Residue replacements in a minibinder against a Theileria orientalis protein

The target, a ubiquinol-cytochrome c chaperone domain-containing protein: MEKVHPFMLICNTRTETPQYMEYFSLEFNNQTSKLLFTILHIWFIHRGFHRNNLETRKMLIWEHLWDRMRDILIASGGDSDTYERKLVDMQSRTFGLCLSFDEAFDFYNENGDPKMIKKIISRAFYNSENDGYGSENVDRLTFYSIMMESFMTQLPKRELKYGLFQWLVS

The starting binder, 79 residues long: MKSEKKKKKAKKKSSEFFKELWEMLRELRKLVKKERAKNDDDDDDDDDDDEQRKIRKAFQEIAKQFQKYFEEFIKLIEQ

The two are predicted to dock like this:
């Protein structure tokens, strides 16, 4: 069995601990904010797997996220037609967001300019309407995201593949 | 009330924190980019243990500083 559970546990720890979301001024009791924060952490791990051509692990970690989305929708109530349509929409939005992250981080890694990352984070997490207030929050989350993406993509393949490392921040 | 003075001190400390951290991150990016240019070979059998150790230490140091200021921020919020 391929090992994706340690990375999923780390993601859960962050999304279920209010202090991390509070540091980034994300509402802990808002399901959309929690989901976006979870998507971000799954994406960090995805970047590591992608860099190292770990295609099966890539597929499995996203399938785990889809299962969690389904559980969230079922727990919210409503009928099966409604939550299935919402799940498809959420998957489509997640895919679009991750492609935007890929482009923005590739630009930063090549040019050292985080402008594109800040735009995506401001839009996705802070609804760009928080320009003045959100600039410090955007800086905090952008810095965190660059640090985490860089760490995941620079792990030696063996350490990443088998989970043989300590998480940078606890 | 003394909350305004406390906020001013916290804001100044946060601004200095970000300046230091962003400089560390820029240096980290340069180190990583240089290592990637060396490792455009077909595998990782080139024993770059010194460079990997340097990168690992840089990540550990930047994470240590981030964790320190994260914990200070949490203490201020929870009071």
């Amino acid at each position: 069995m391929e090992k994706v559970h340690p990375f999923m546990l780390i993601c859960n720890t962050r999304t279920e601990t209010p202090q991390y979301m509070e540091y980034f001024s994300l509402e802990f009791n808002n399901q959309t904010s929690k989901l976006l924060f979870t998507i971000l952490h799954i994406w960090f791990i995805h970047r590591g797997f992608h860099r190292n051509n770990l295609e099966t692990r890539k597929m499995l970690i996203w399938e785990h996220l889809w299962d969690r989305m389904r559980d969230i929708l079922i727990a919210s109530g409503g009928d099966s037609d409604t939550y299935e349509r919402k799940l498809v929409d959420m998957q489509s939005r997640t895919f679009g967001l991750c492609l935007s992250f890929d482009e923005a981080f590739d630009f930063y890694n090549e040019n050292g300019d985080p402008k594109m990352i800040k735009k995506i984070i401001s839009r996705a997490f802070y609804n760009s309407e928080n320009d003045g207030y959100g600039s410090e929050n955007v800086d905090r989350l952008t810095f965190y995201s660059i640090m985490m993406e860089s760490f995941m993509t620079q792990l030696p393949k063996r350490e990443l593949k088998y989970g043989l490392f300590q998480w940078l921040v606890s | 009330m003394k909350s305004e003075k406390k906020k001013k001190k916290a804001k100044k400390k946060s601004s200095e924190f970000f300046k230091e951290l962003w400089e560390m991150l820029r240096e980290l990016r340069k180190l990583v980019k240089k290592e990637r240019a060396k490792n455009d070979d077909d595998d990782d059998d080139d024993d770059d243990d010194d460079e990997q150790r340097k990168i690992r230490k840089a990540f550990q140091e930047i994470a240590k500083q981030f964790q320190k200021y994260f914990e200070e921020f949490i203490k201020l919020i929870e009071q």

The site centres on a target helix bearing hydrophobic Phe143, Ile146 and Met147, flanked by Tyr23, Arg140, Leu168 and the stretch from Tyr108 to Gly112. The binder lays two helices against it. All structures and binding effects here come from models, and experiments might disagree with them. Each design is made from, and compared with, the best so far, called the parent sequence.

1. What happens with Phe66Gly and Phe73Leu in the second helix? The design is a much poorer predicted binder. Binder Phe66 ordinarily sits among target Tyr23, Phe143, Tyr144, Met147 and Val169, and binder Phe73 against target Tyr23 and Arg140. Now the binder cannot be placed reliably. Glycine probably leaves a cavity and loosens the helix, though either replacement may contribute.

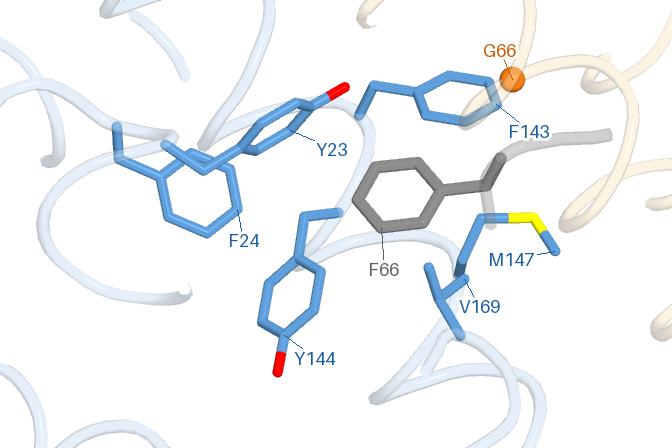
Phe66Gly near target Tyr23, Phe143 and Met147, with the old side chain gray, the new orange and target residues blue. Here and below, any dashes link polar atoms that lie close in one sampled model; the text counts only contacts that most of the models share.

2. How do Phe59Leu and Ile74Asn fare in the same helix? The calculation favors them, and they enter the parent sequence. Leucine keeps the ring's contacts with target Ser150, Phe151 and Leu168, while binder Ile55 takes over at target Gln154. Asparagine only grazes target Gln19, where isoleucine rested. A medium hydrophobic side chain seems sufficient at 59.

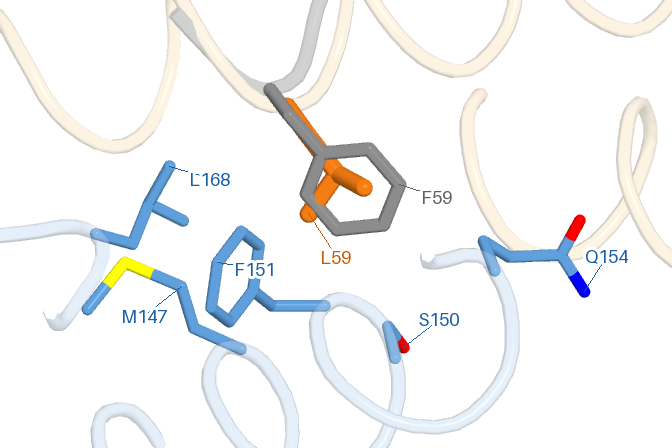
Phe59Leu beside target Ser150, Phe151 and Leu168.

3. What about Leu25Val with Ile77Tyr? This pair is strongly disfavored by the calculation. In the first helix, valine still meets target Phe143 but no longer reaches Ile146. Tyrosine, near the binder's end, loses a faint contact with target Glu22. Valine's shorter reach and lower helix propensity are plausible causes.

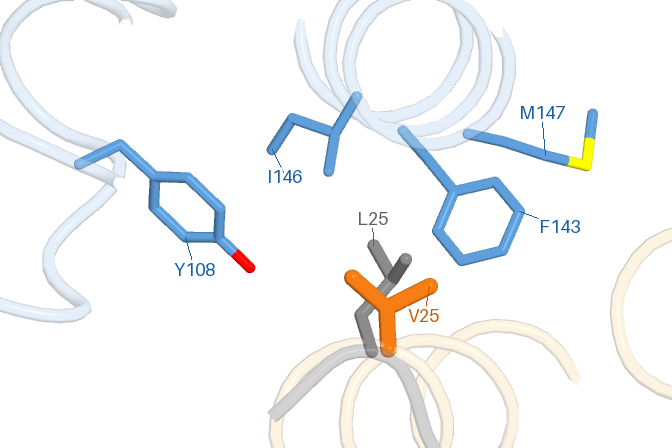
Leu25Val beside target Phe143 and Ile146.

4. Where do Trp22Gly and Glu35Gln, both in the first helix, lead? They give a poorer predicted binder. Tryptophan spans target Pro114, Lys118, Thr142, Phe143 and Ile146, whereas glycine scarcely reaches Phe143. Glutamine also gives up a salt bridge to target Arg51, but losing so much buried surface is the likelier cost.

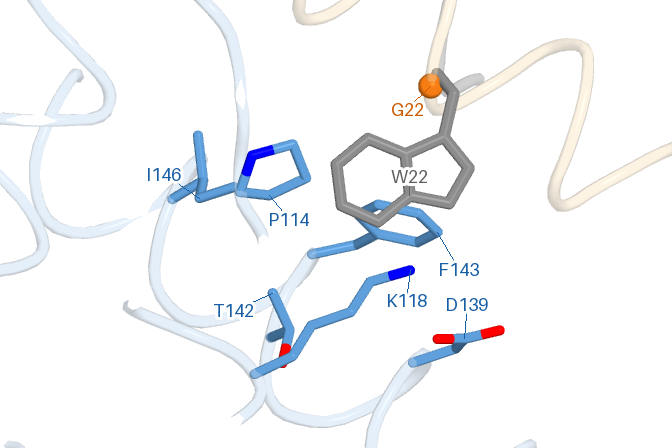
Trp22Gly beside target Pro114, Phe143 and Ile146.

5. What if Leu21Tyr, Trp22Lys, Val32Trp and Ile62Ser come together? The calculation heavily disfavors the design and finds no dependable bound arrangement. In the parent sequence, binder Leu21, Trp22 and Ile62 all meet target Phe143, and binder Val32 meets target Gln154. Charged and polar groups probably suit that hydrophobic centre badly, but no single replacement can be blamed.

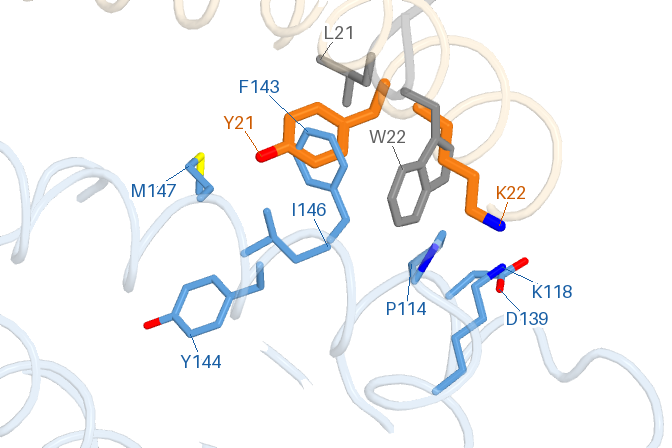
Trp22Lys and Leu21Tyr, overlaid on the parent sequence's pose, near target Pro114, Phe143 and Ile146.

6. How does the combination of Phe18Leu, Leu21Met, Leu28Phe and Phe66Ile compare? It is a far poorer predicted binder. Binder Leu18 adds target Glu136 and Asp139, and positions 21 and 28 keep their partners. Binder Ile66, however, loses target Tyr23 and Tyr144, and two hydrogen bonds to the target backbone disappear elsewhere. Hydrophobicity may not be enough without the ring's shape.

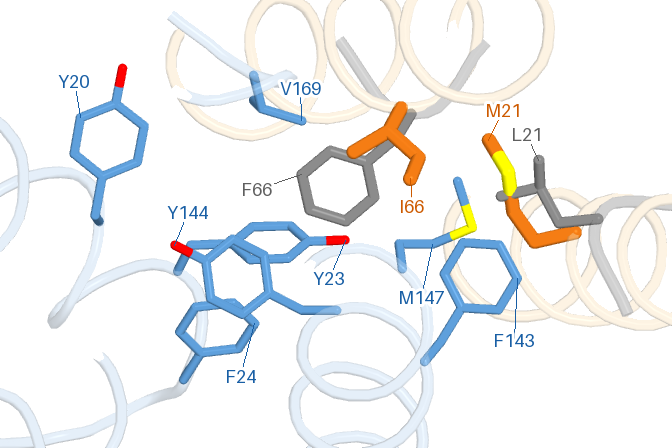
Phe66Ile and Leu21Met near target Tyr23, Phe143 and Tyr144.

7. What follows from Leu21Val and Arg26Leu in the first helix? Predicted binding is about the same, so the parent sequence stands. Valine still meets target Phe143, and leucine settles against target Tyr108 and Gly112, where arginine only brushed Tyr108. Binder Trp22 loses target Phe143 while binder Phe17 gains it, so the changes may cancel.

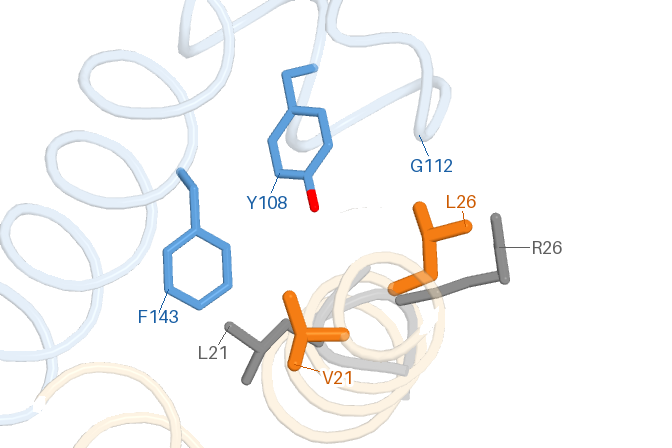
Arg26Leu and Leu21Val beside target Tyr108, Gly112 and Phe143.

8. And Arg29Ile with Arg36Asp, further along that helix? The design is disfavored by the calculation. Aspartate turns a like-charge encounter with target Arg51 into a salt bridge. Yet isoleucine touches only target Tyr108, giving up arginine's hydrogen bonds to the backbone of target Tyr108, Asn109 and Glu110. That loss appears to outweigh the charge pairing.

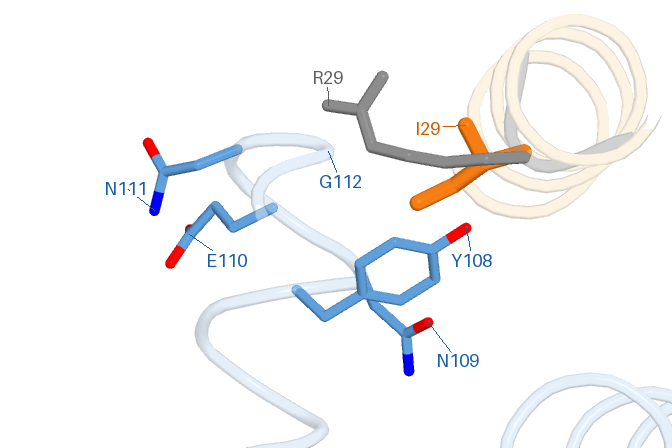
Arg29Ile beside target Tyr108 through Gly112.

9. What do Ser14Pro and Arg56Lys do? The calculation has no clear preference, and neither is kept. Proline in the first helix leans more fully on target Glu136, while lysine in the second loses a marginal contact with target Pro156. Both lie at the rim, which may explain why even helix-disrupting proline is tolerated.

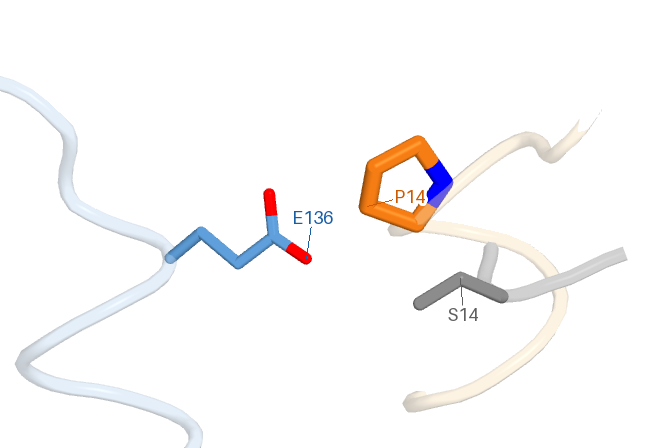
Ser14Pro beside target Glu136.

10. How about Ile62Trp and Ile77Arg in the second helix? The result is a much poorer predicted binder, despite a new salt bridge from arginine to target Glu22. Tryptophan leaves target Phe143 and reaches Met148 and Leu168, while binder Phe66 loses target Phe143 and Met147. The bulky ring probably disturbs its neighbour's fit.

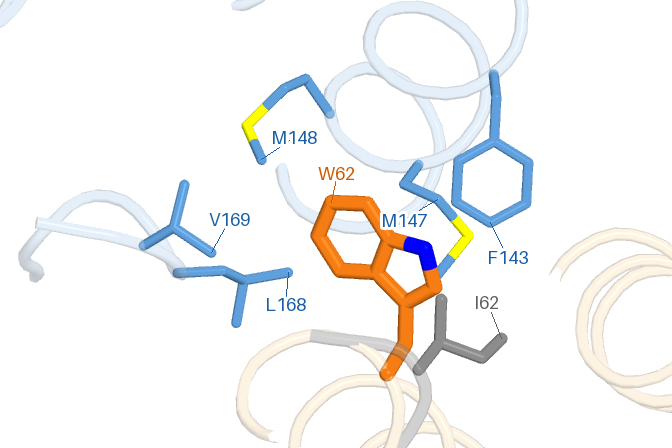
Ile62Trp near target Phe143, Met147 and Leu168.

11. What comes of Phe70Met and Glu78Asn, late in the second helix? This is a better predicted binder and becomes the parent sequence. Methionine keeps target Tyr23 and trades Gln19 and Tyr20 for Phe24, while position 78 stays clear of the target. Elsewhere, binder Arg56 gains a salt bridge to target Glu159. A flexible side chain may let the helix seat better, though removing a negative charge could also matter.

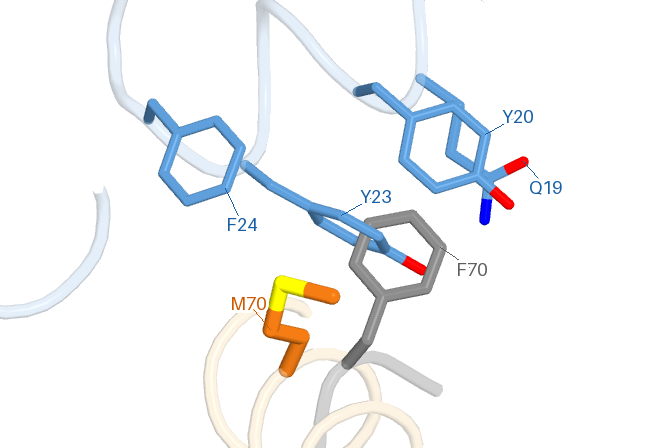
Phe70Met near target Gln19, Tyr20, Tyr23 and Phe24.

12. What should we expect from Arg29Phe, Gln52His, Ala63Gly and Phe73Tyr? The set is favored by the calculation, and all four are carried forward. Binder Phe29 loses arginine's hydrogen bonds but covers target Tyr108 through Gly112, far more than isoleucine did. Binder Tyr73 adds a hydrogen bond to target Arg140. Histidine, like glutamine, only skims target Gln154, and glycine loosens contact with target Met147 and Leu168. The two rings are plausible contributors, although neither is tested alone.

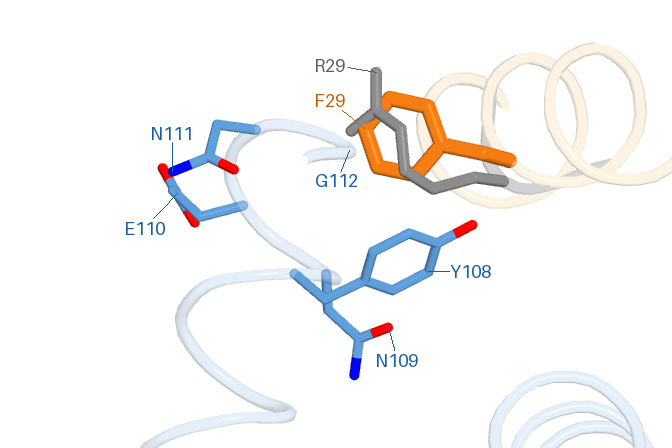
Arg29Phe beside target Tyr108 through Gly112.

13. Which way do Leu21Ala, Arg56Asn, Leu59Ala and Phe66Tyr move things? The calculation strongly disfavors them. Binder Ala21 still meets target Phe143, and binder Asn56 keeps a hydrogen bond to the backbone of target Gln154. Alanine at 59, though, loses nearly all of leucine's packing. Tyrosine bonds to the backbone of target Arg140 but loses Phe24. An underfilled patch and the cost of burying a hydroxyl could both contribute.

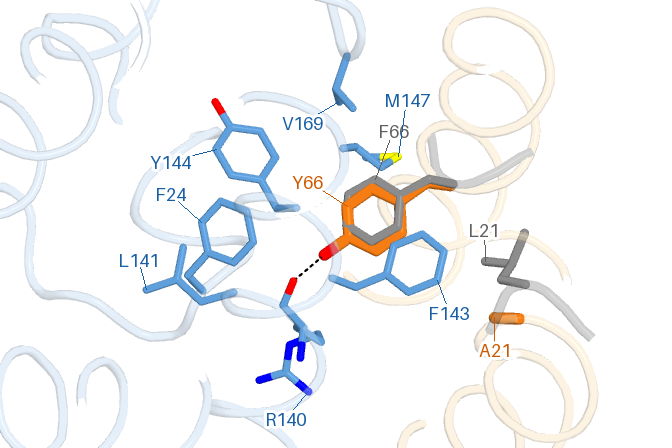
Phe66Tyr and Leu21Ala near target Phe24, Arg140 and Phe143.

14. What is the effect of Lys2Ser with Glu35Gln? Predicted binding hardly moves, and the parent sequence stays. Binder position 2 has no lasting partner either way. Glutamine exchanges the salt bridge with target Arg51 for a hydrogen bond to target Gln154, apparently an even trade.

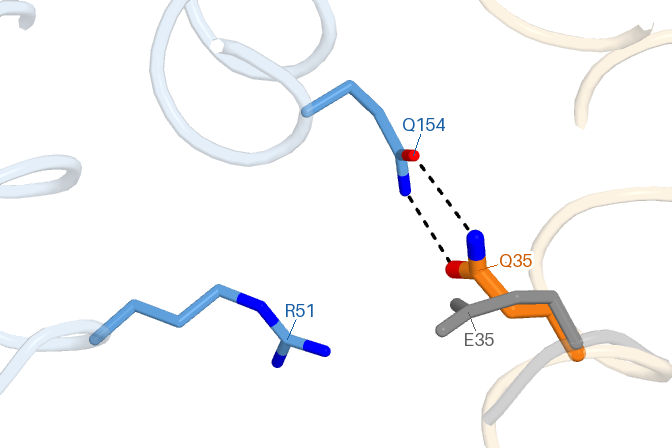
Glu35Gln with target Arg51 and Gln154.

15. How do Leu21Glu and Phe66Gln, one in each helix, perform? They make a far poorer predicted binder. Both still touch target Phe143, but glutamine loses target Phe24 and Tyr144. Polar groups give up water when buried, and this hydrophobic surface probably offers little in return.

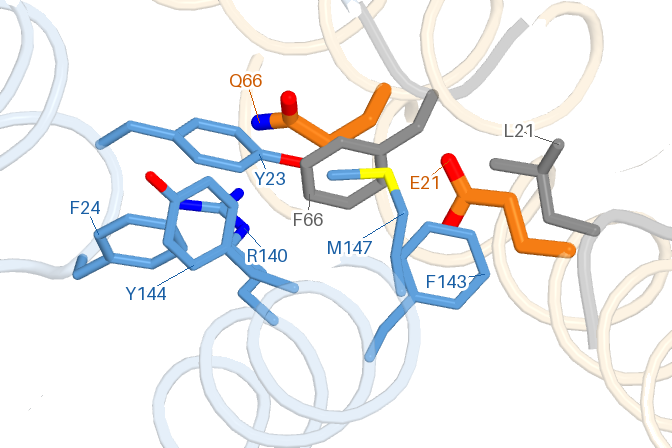
Phe66Gln and Leu21Glu near target Phe24, Phe143 and Tyr144.

16. What of Lys9Leu and Ile77Val, near opposite ends of the chain? The calculation rates the design about level, and it is not kept. Neither position holds the target before or after, which fits the outcome, although binder Phe29 slips off target Glu110.

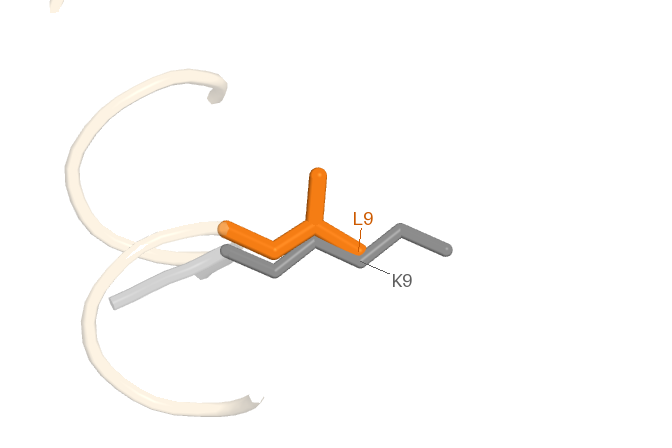
Lys9Leu, with no target residue near enough to draw.

17. And if Lys9Leu is paired with Glu35Gln? The design is a comparable predicted binder, leaving the parent sequence in place. Leucine finds no partner, and glutamine again swaps target Arg51 for Gln154. This repeated tolerance points to Trp22Gly as the main cost in design 4.

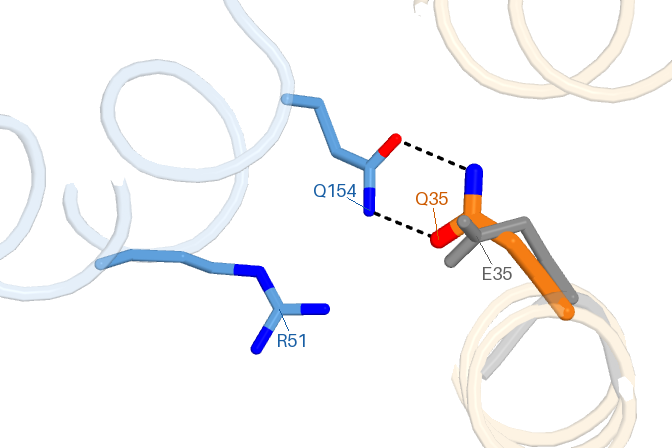
Glu35Gln beside target Arg51 and Gln154.

18. What results from Phe18Glu and Lys75Arg? The pair is disfavored by the calculation. In the first helix, binder Phe18 lies across target Asp139, Arg140 and Phe143, whereas glutamate offers only a salt bridge to Arg140. Binder position 75 remains unengaged. The charge pair seems worth less than the ring's broad packing.

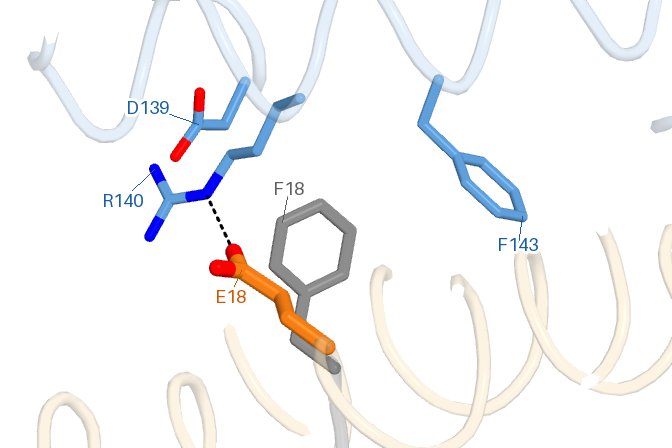
Phe18Glu beside target Asp139, Arg140 and Phe143.

Design 12 is the best overall, a much better predicted binder than the start, with a confidently modelled interface. It carries Arg29Phe, Gln52His, Phe59Leu, Ala63Gly, Phe70Met, Phe73Tyr, Ile74Asn and Glu78Asn.

Its sequence: MKSEKKKKKAKKKSSEFFKELWEMLRELFKLVKKERAKNDDDDDDDDDDDEHRKIRKALQEIGKQFQKYMEEYNKLINQ

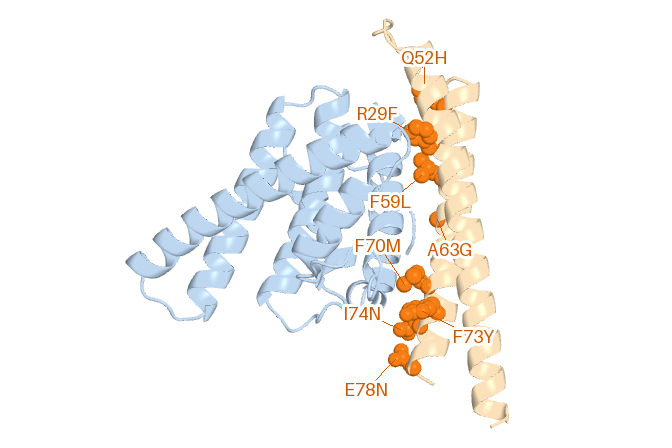
The whole final complex, with the target pale blue, the binder pale orange and side chains that differ from the start as orange spheres.

What, then, does this target want? Since replacements always come in groups, each preference is an inference. The predictions favor closely fitted hydrophobic side chains around target Phe143, Ile146 and Met147: binder Phe18, Trp22 and Phe66 as rings, Leu25 and Ile62 beside them, and leucine or valine at 21. Around that centre they favor leucine at 59, methionine at 70, a broad ring at 29 over target Tyr108 through Gly112, and tyrosine at 73 to bond with target Arg140. They are largely indifferent to the replacements tried at binder positions 2, 9 and 35. They disfavor hollowing out the centre, putting polar groups into it, crowding position 62, or giving up broad contact to gain one salt bridge.